# A nanobody against a TfoX N-terminal domain-containing protein

The target was a bacterial TfoX N-terminal domain-containing protein. Its site was mostly helical and brought together two distant stretches of sequence, with aromatic side chains set among many acidic ones.

Target sequence: MSASPEFVEYIKELFGSSLGALKGSKFFGGFAFKSGSKQFAMIMDNTLYFCVNDKTRPKYEALGMESFSYATQKRRVNVKKYYSAPEDLFEDNEKLIAWAKEAIESAYTGVERVA

Starting nanobody (VHH) sequence: QVQLVESGGGLVQPGGSLRLSCAASGFSSSFSTRYGMGWFRQAPGQGLEAVAAISAFSIAKYYADSVKGRFTISRDNSKNTLYLQMNSLRAEDTAVYYCAAGRTRRIRSVGEYDYWGQGTLVTVSS

Numbering runs sequentially along each chain rather than by an antibody scheme. All structures and binding effects described here were predicted by computer, and none was measured. Each step made one or more substitutions in the incumbent, the best binder so far.

## CDR3, CDR2 and CDR1 around the site

Step 1 made I107L in CDR3, where the isoleucine lay against target E91 and shared a backbone-to-backbone hydrogen bond with it. The substitution was predicted to improve binding and was carried forward. Leucine kept both contacts, while binder R108 lost its salt bridge to the same glutamate. Leucine's shape may have fitted better, but the contacts alone did not explain the gain.

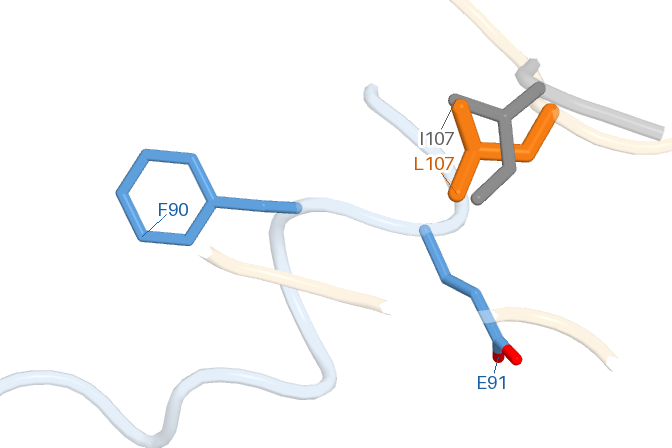
I107L beside target F90 and E91, with the old side chain in gray, the new one in orange and target residues in blue. These views use one predicted model apiece and draw its polar contacts as dashes; some don't hold up in repeat predictions, and the text doesn't count them.

Step 2 tried I59H in CDR2, replacing an isoleucine nestled against target F7, Y10, E87 and F90. The modelled interaction got much weaker, and I59 stayed. The variant could not be placed reliably on the target. A polar imidazole ring was probably a poor match for this largely aromatic patch.

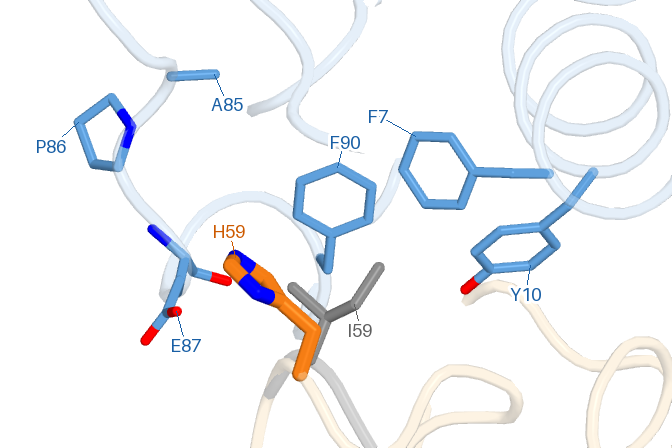
I59H overlaid on the earlier pose, among target residues including F7, Y10, E87 and F90.

Step 3 introduced F31S in CDR1, at a phenylalanine with no consistent target contact. This variant was predicted to bind better and became the incumbent. Serine made no lasting contact either, but binder R34 now rested on target Y10. Meanwhile binder T33 left target E6, binder I59 left target Y10, and binder R105 lost a hydrogen bond to the backbone of target L14. The benefit was presumably indirect, perhaps a resettling of CDR1.

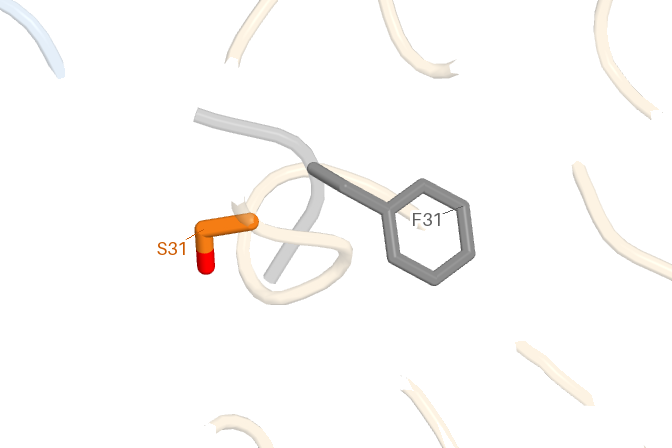
F31S, with the old binder overlaid on the new pose.

Step 4 combined F57I+A60H+K61N in CDR2. Binder F57 had covered target E6, F7 and Y10, binder A60 had sat against target F90 and E91, and binder K61 had grazed target E91. Together they were predicted to impair binding severely, and all were dropped. No dependable pose emerged. Losing the ring or crowding the alanine's space could have been responsible, but the effects could not be separated.

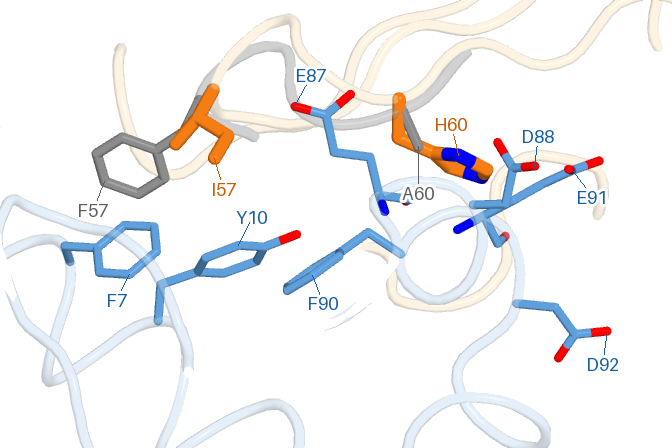
F57I+A60H overlaid on the earlier pose, near target residues including F7, Y10, F90 and E91.

Step 5 changed only the lysine that grazed target E91, with K61R. Predicted binding was essentially unchanged, so the lysine remained. Arginine merely brushed the same glutamate, which suggested that neither positive side chain was placed to pair firmly with it.

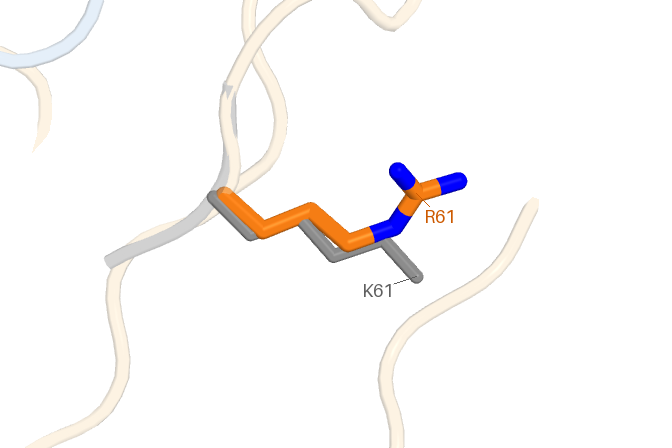
K61R in the binder's CDR2.

Step 6 made V110I at a CDR3 valine that had no regular partner on the target. The modelled interaction stayed about as strong, and the incumbent stood. Isoleucine found no partner either, so its extra carbon probably had nothing to add at the interface.

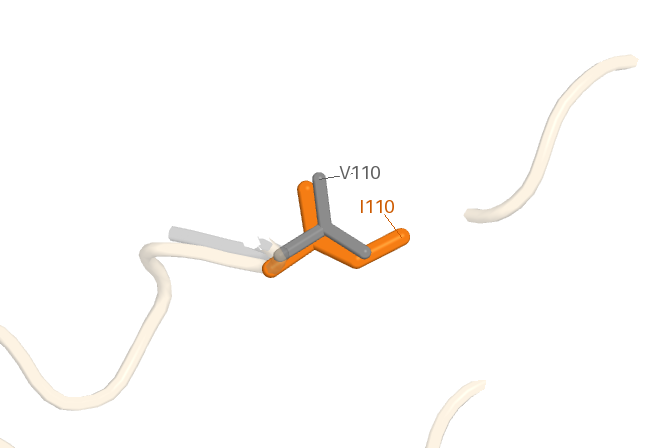
V110I in the binder's CDR3.

## The surfaces around target Y10 and E91

Step 7 joined R34S+A60G+L107I. Binder R34 had leaned on target E6 and Y10 and formed a salt bridge with target E13. Binder A60 had touched target F90 and E91, and binder L107 had held target E91. The combination was predicted to bind worse and was set aside. Serine only skimmed target E6, and glycine only skimmed target E87, F90 and E91, while isoleucine kept the leucine's contacts. Reversing step 1 and removing the alanine's methyl group were both plausible costs, though this step isolated neither.

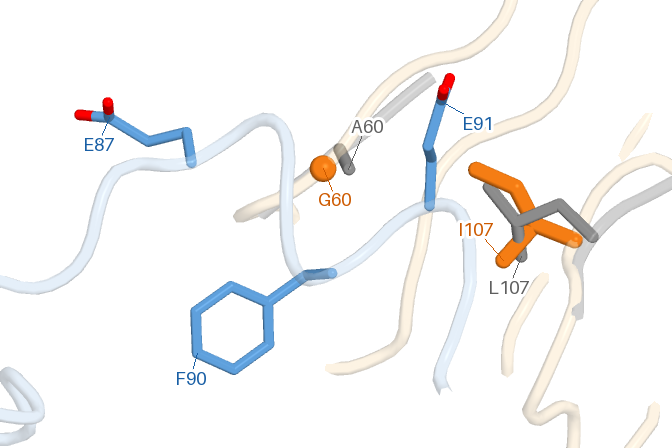
A60G+L107I beside target E87, F90 and E91.

Step 8 tried A56M, at a CDR2 alanine that sat against target Y10. The modelled interaction became far weaker, and alanine was retained. Methionine still touched that tyrosine, but binder R34 lost both its contact with the ring and its salt bridge to target E13. The longer side chain probably crowded a close fit, and the lost arginine contacts may have been only a symptom.

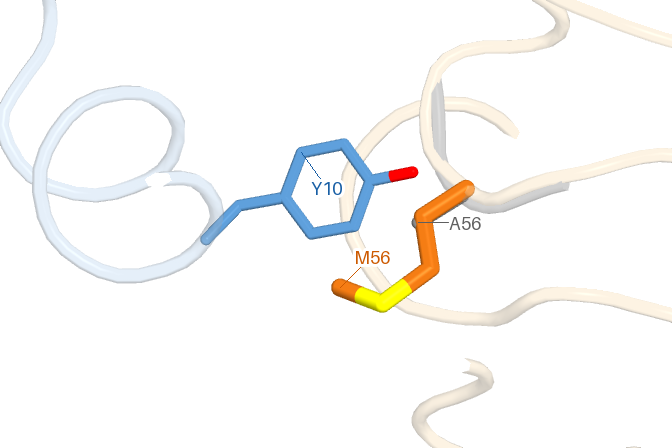
A56M next to target Y10.

Step 9 made F57L, exchanging the ring that spanned target E6, F7 and Y10. This single substitution was predicted to impair binding greatly and was not kept. No reliable pose was found. Leucine is also hydrophobic, so the position seemed to need the size or flat face of phenylalanine against the target's two rings.

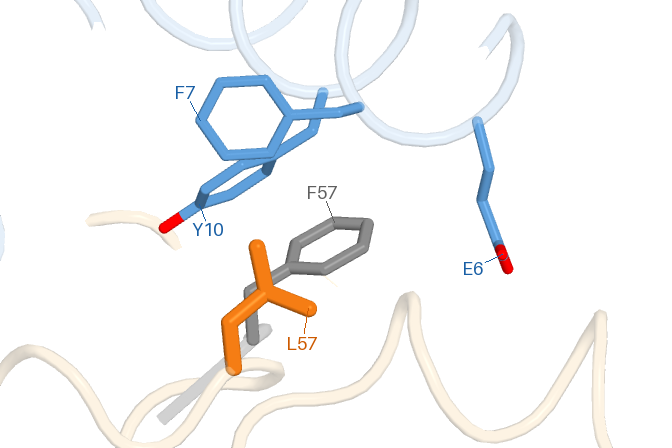
F57L overlaid on the earlier pose, with target E6, F7 and Y10.

## CDR3 and the target loop at D92

Step 10 brought together T104V+R106S+V110I. Binder T104 had lightly touched target L14, binder R106 had lain against target D92 in a salt bridge, and binder V110 had lacked a stable contact. The modelled interaction got stronger, and all three entered the incumbent.

The new valine grazed target Y10 and L14, the serine hydrogen-bonded to the backbone of target N93, and the isoleucine remained unengaged. Binder R105 lost its own backbone hydrogen bond with target N93. A short polar side chain may have suited this spot better than a flexible arginine, since exposed salt bridges often contribute little. V110I had been neutral alone, which pointed toward the other two substitutions without distinguishing them.

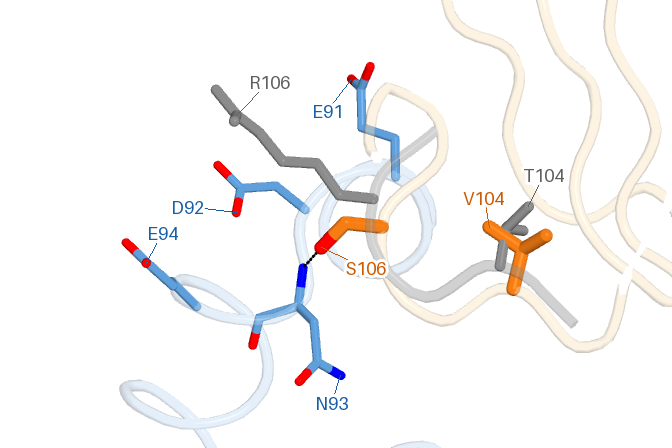
T104V+R106S, shown with target E91, D92, N93 and E94.

Step 11 applied R34Q+V104F+S106R. Binder R34 had contacted target Y10 and E13, binder V104 had grazed target Y10 and L14, and binder S106 had bonded to the backbone of target N93. The variant was predicted to bind much worse and was discarded. Glutamine lay on target E6, phenylalanine only brushed target L14, and binder R105 lost its packing against that leucine. The restored arginine formed salt bridges with target D92 and E94, yet these did not rescue the design. The bulky ring may have displaced CDR3, although no single substitution could be blamed.

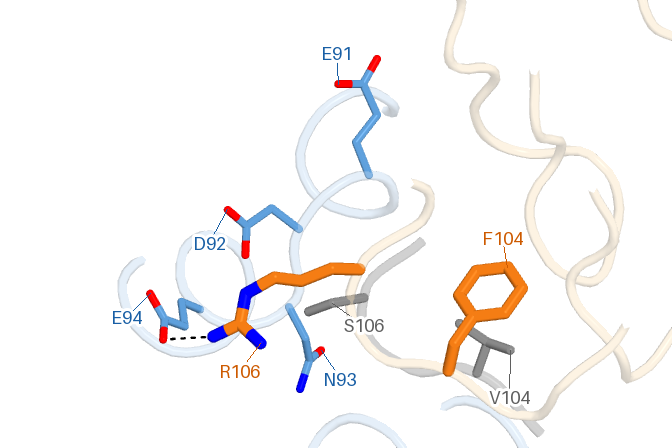
V104F+S106R, shown with target E91, D92, N93 and E94.

## The borders of the aromatic patch

Step 12 made S55R, at a CDR2 serine in light contact with target Y10 and F90. It was predicted to impair binding sharply, so serine stayed. The variant had no trustworthy pose from which to read contacts. There was probably too little room beside those rings for a long, charged side chain.

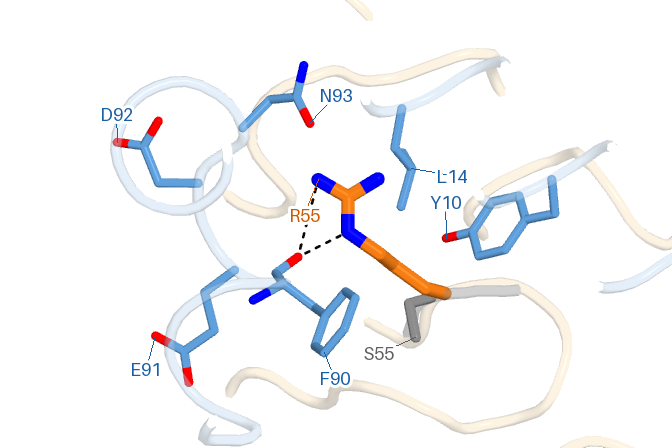
S55R with target residues including Y10, L14 and F90.

Step 13 tested R34I, replacing the CDR1 arginine that rested on target Y10 and paired with target E13. The variant was predicted to bind about equally well and did not displace the incumbent. Isoleucine settled against target E6, and binder R105 gained a hydrogen bond to the backbone of target L14. Either these contacts compensated, or the arginine had contributed little.

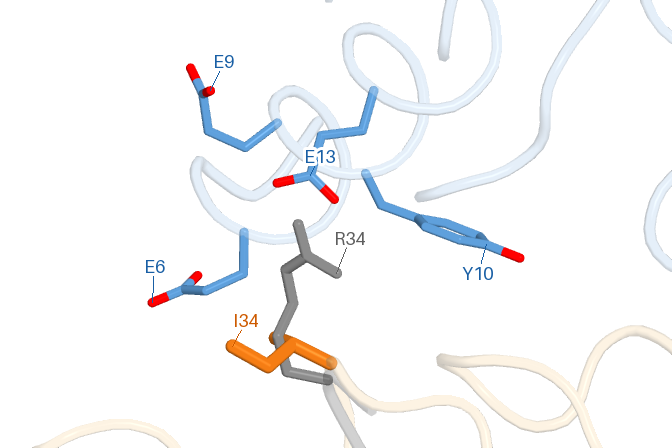
R34I beside target E6, E9, Y10 and E13.

Step 14 shortened the same arginine, the partner of target Y10 and E13, with R34S. The strength of the modelled interaction hardly moved, and arginine was kept. Serine made only glancing contact with target E6, so the salt bridge appeared dispensable. This also made R34S a less likely culprit in step 7, although the incumbent had changed since then.

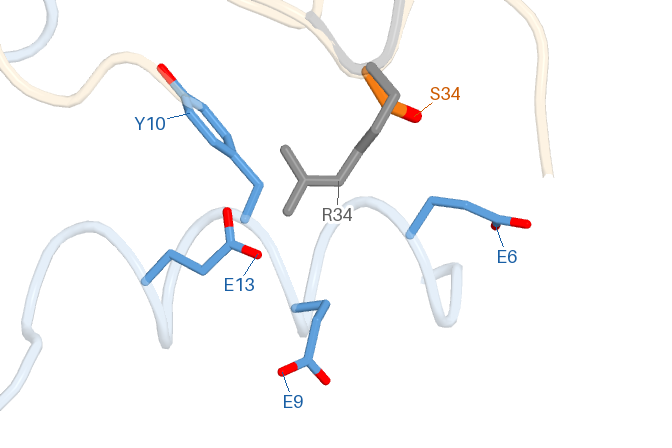
R34S beside target E6, E9, Y10 and E13.

## The outer part of CDR3 and the CDR2 face

Step 15 introduced I110P, at an isoleucine without any persistent target contact. Predicted binding remained about the same, and so the incumbent was unchanged. Proline did not engage the target either. Because proline restricts the backbone, its tolerance suggested that this part of CDR3 made few demands on its residue.

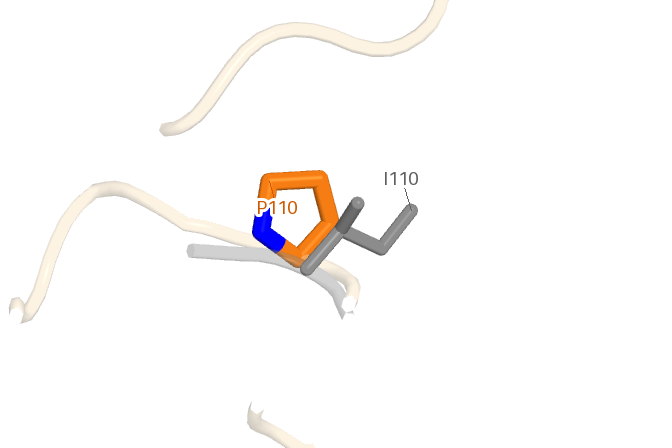
I110P in the binder's CDR3.

Step 16 combined S55D+F57Y+I59F. The binder's serine had skimmed target Y10 and F90, its phenylalanine had covered target E6, F7 and Y10, and its isoleucine had met target F7, E87 and F90. The modelled interaction got far weaker, and the set was rejected. The binder took a different pose in which none of the three new residues held a steady contact. Negative charge near an acidic surface, or extra bulk in a snug patch, could each have contributed.

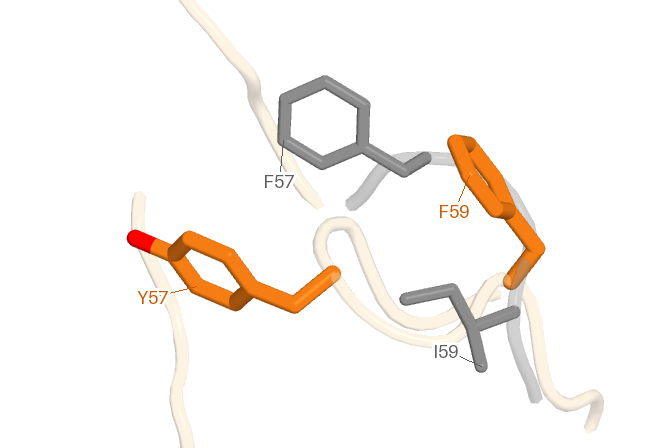
F57Y+I59F, with the old binder overlaid on the new pose.

Step 17 made F57D, at the ring lying across target E6, F7 and Y10. The variant was predicted to bind far worse, and phenylalanine stayed. No convincing pose was obtained. Aspartate removed the aromatic surface and would have put a negative charge near target E6. Since uncharged leucine had also fared badly, loss of the ring was the likelier common cause.

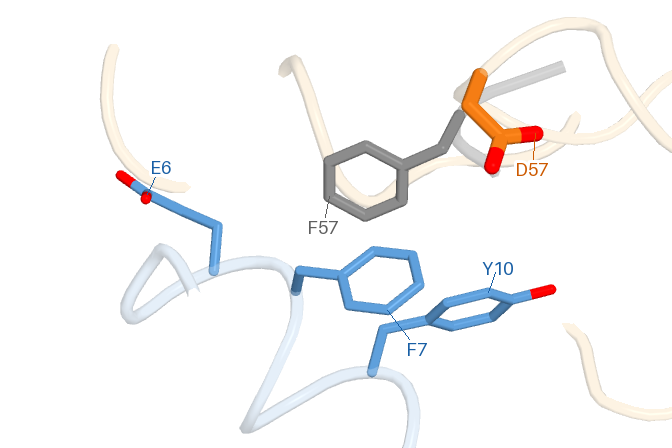
F57D overlaid on the earlier pose, with target E6, F7 and Y10.

Step 18 tried Y62N, at a CDR2 tyrosine that only just reached target E91. It was predicted to leave binding much as it was and was not adopted. Asparagine lay against target E91 and hydrogen-bonded to it, and binder R103 gained packing against target E13, but binder A60 lost its contact with target E91. The gains and the loss may have cancelled.

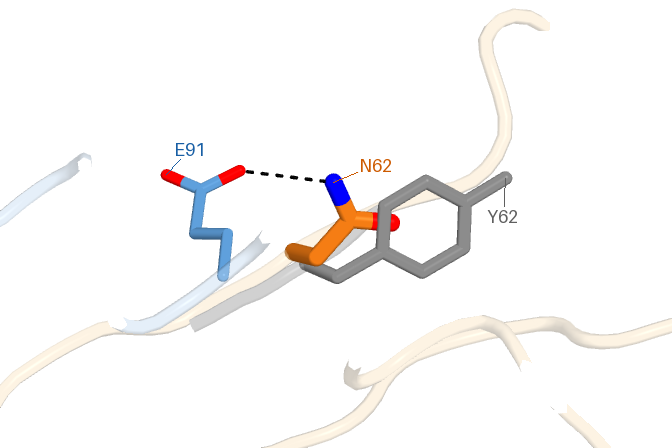
Y62N next to target E91.

## The interface as a whole

The best design was the incumbent from step 10, which carried F31S+T104V+R106S+I107L+V110I and was predicted to bind far better than the start.

Its sequence: QVQLVESGGGLVQPGGSLRLSCAASGFSSSSSTRYGMGWFRQAPGQGLEAVAAISAFSIAKYYADSVKGRFTISRDNSKNTLYLQMNSLRAEDTAVYYCAAGRVRSLRSIGEYDYWGQGTLVTVSS

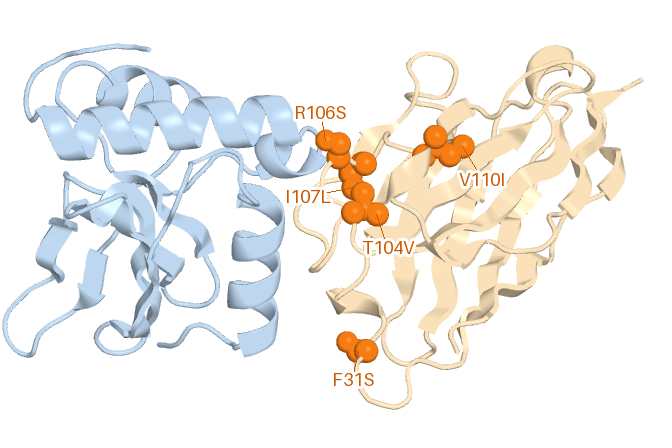
The whole final complex, with the target in pale blue, the binder in pale orange and side chains that differ from the start as orange spheres.

Above all, the predictions favored a closely fitted, nonpolar CDR2 against target F7, Y10 and F90. In the binder, that meant phenylalanine at 57, isoleucine at 59 and small residues at 55 and 56. Alanine also seemed preferable at 60, though it was changed only in combinations.

In the binder's CDR3, they favored leucine at 107 against target E91 and, as a pair, valine at 104 with serine at 106, which bonded to the backbone of target N93. Binder R103 and R105 contacted target E13 but were never varied. In CDR1, serine was preferred to phenylalanine at 31, while binder positions 34, 61, 62 and 110 tolerated the single substitutions tried.

The predictions argued against removing the binder's ring at 57, putting histidine at 59 or lengthening 55 or 56. Despite the site's many acidic residues, they favored preserving the fit against its aromatic rings over adding salt bridges.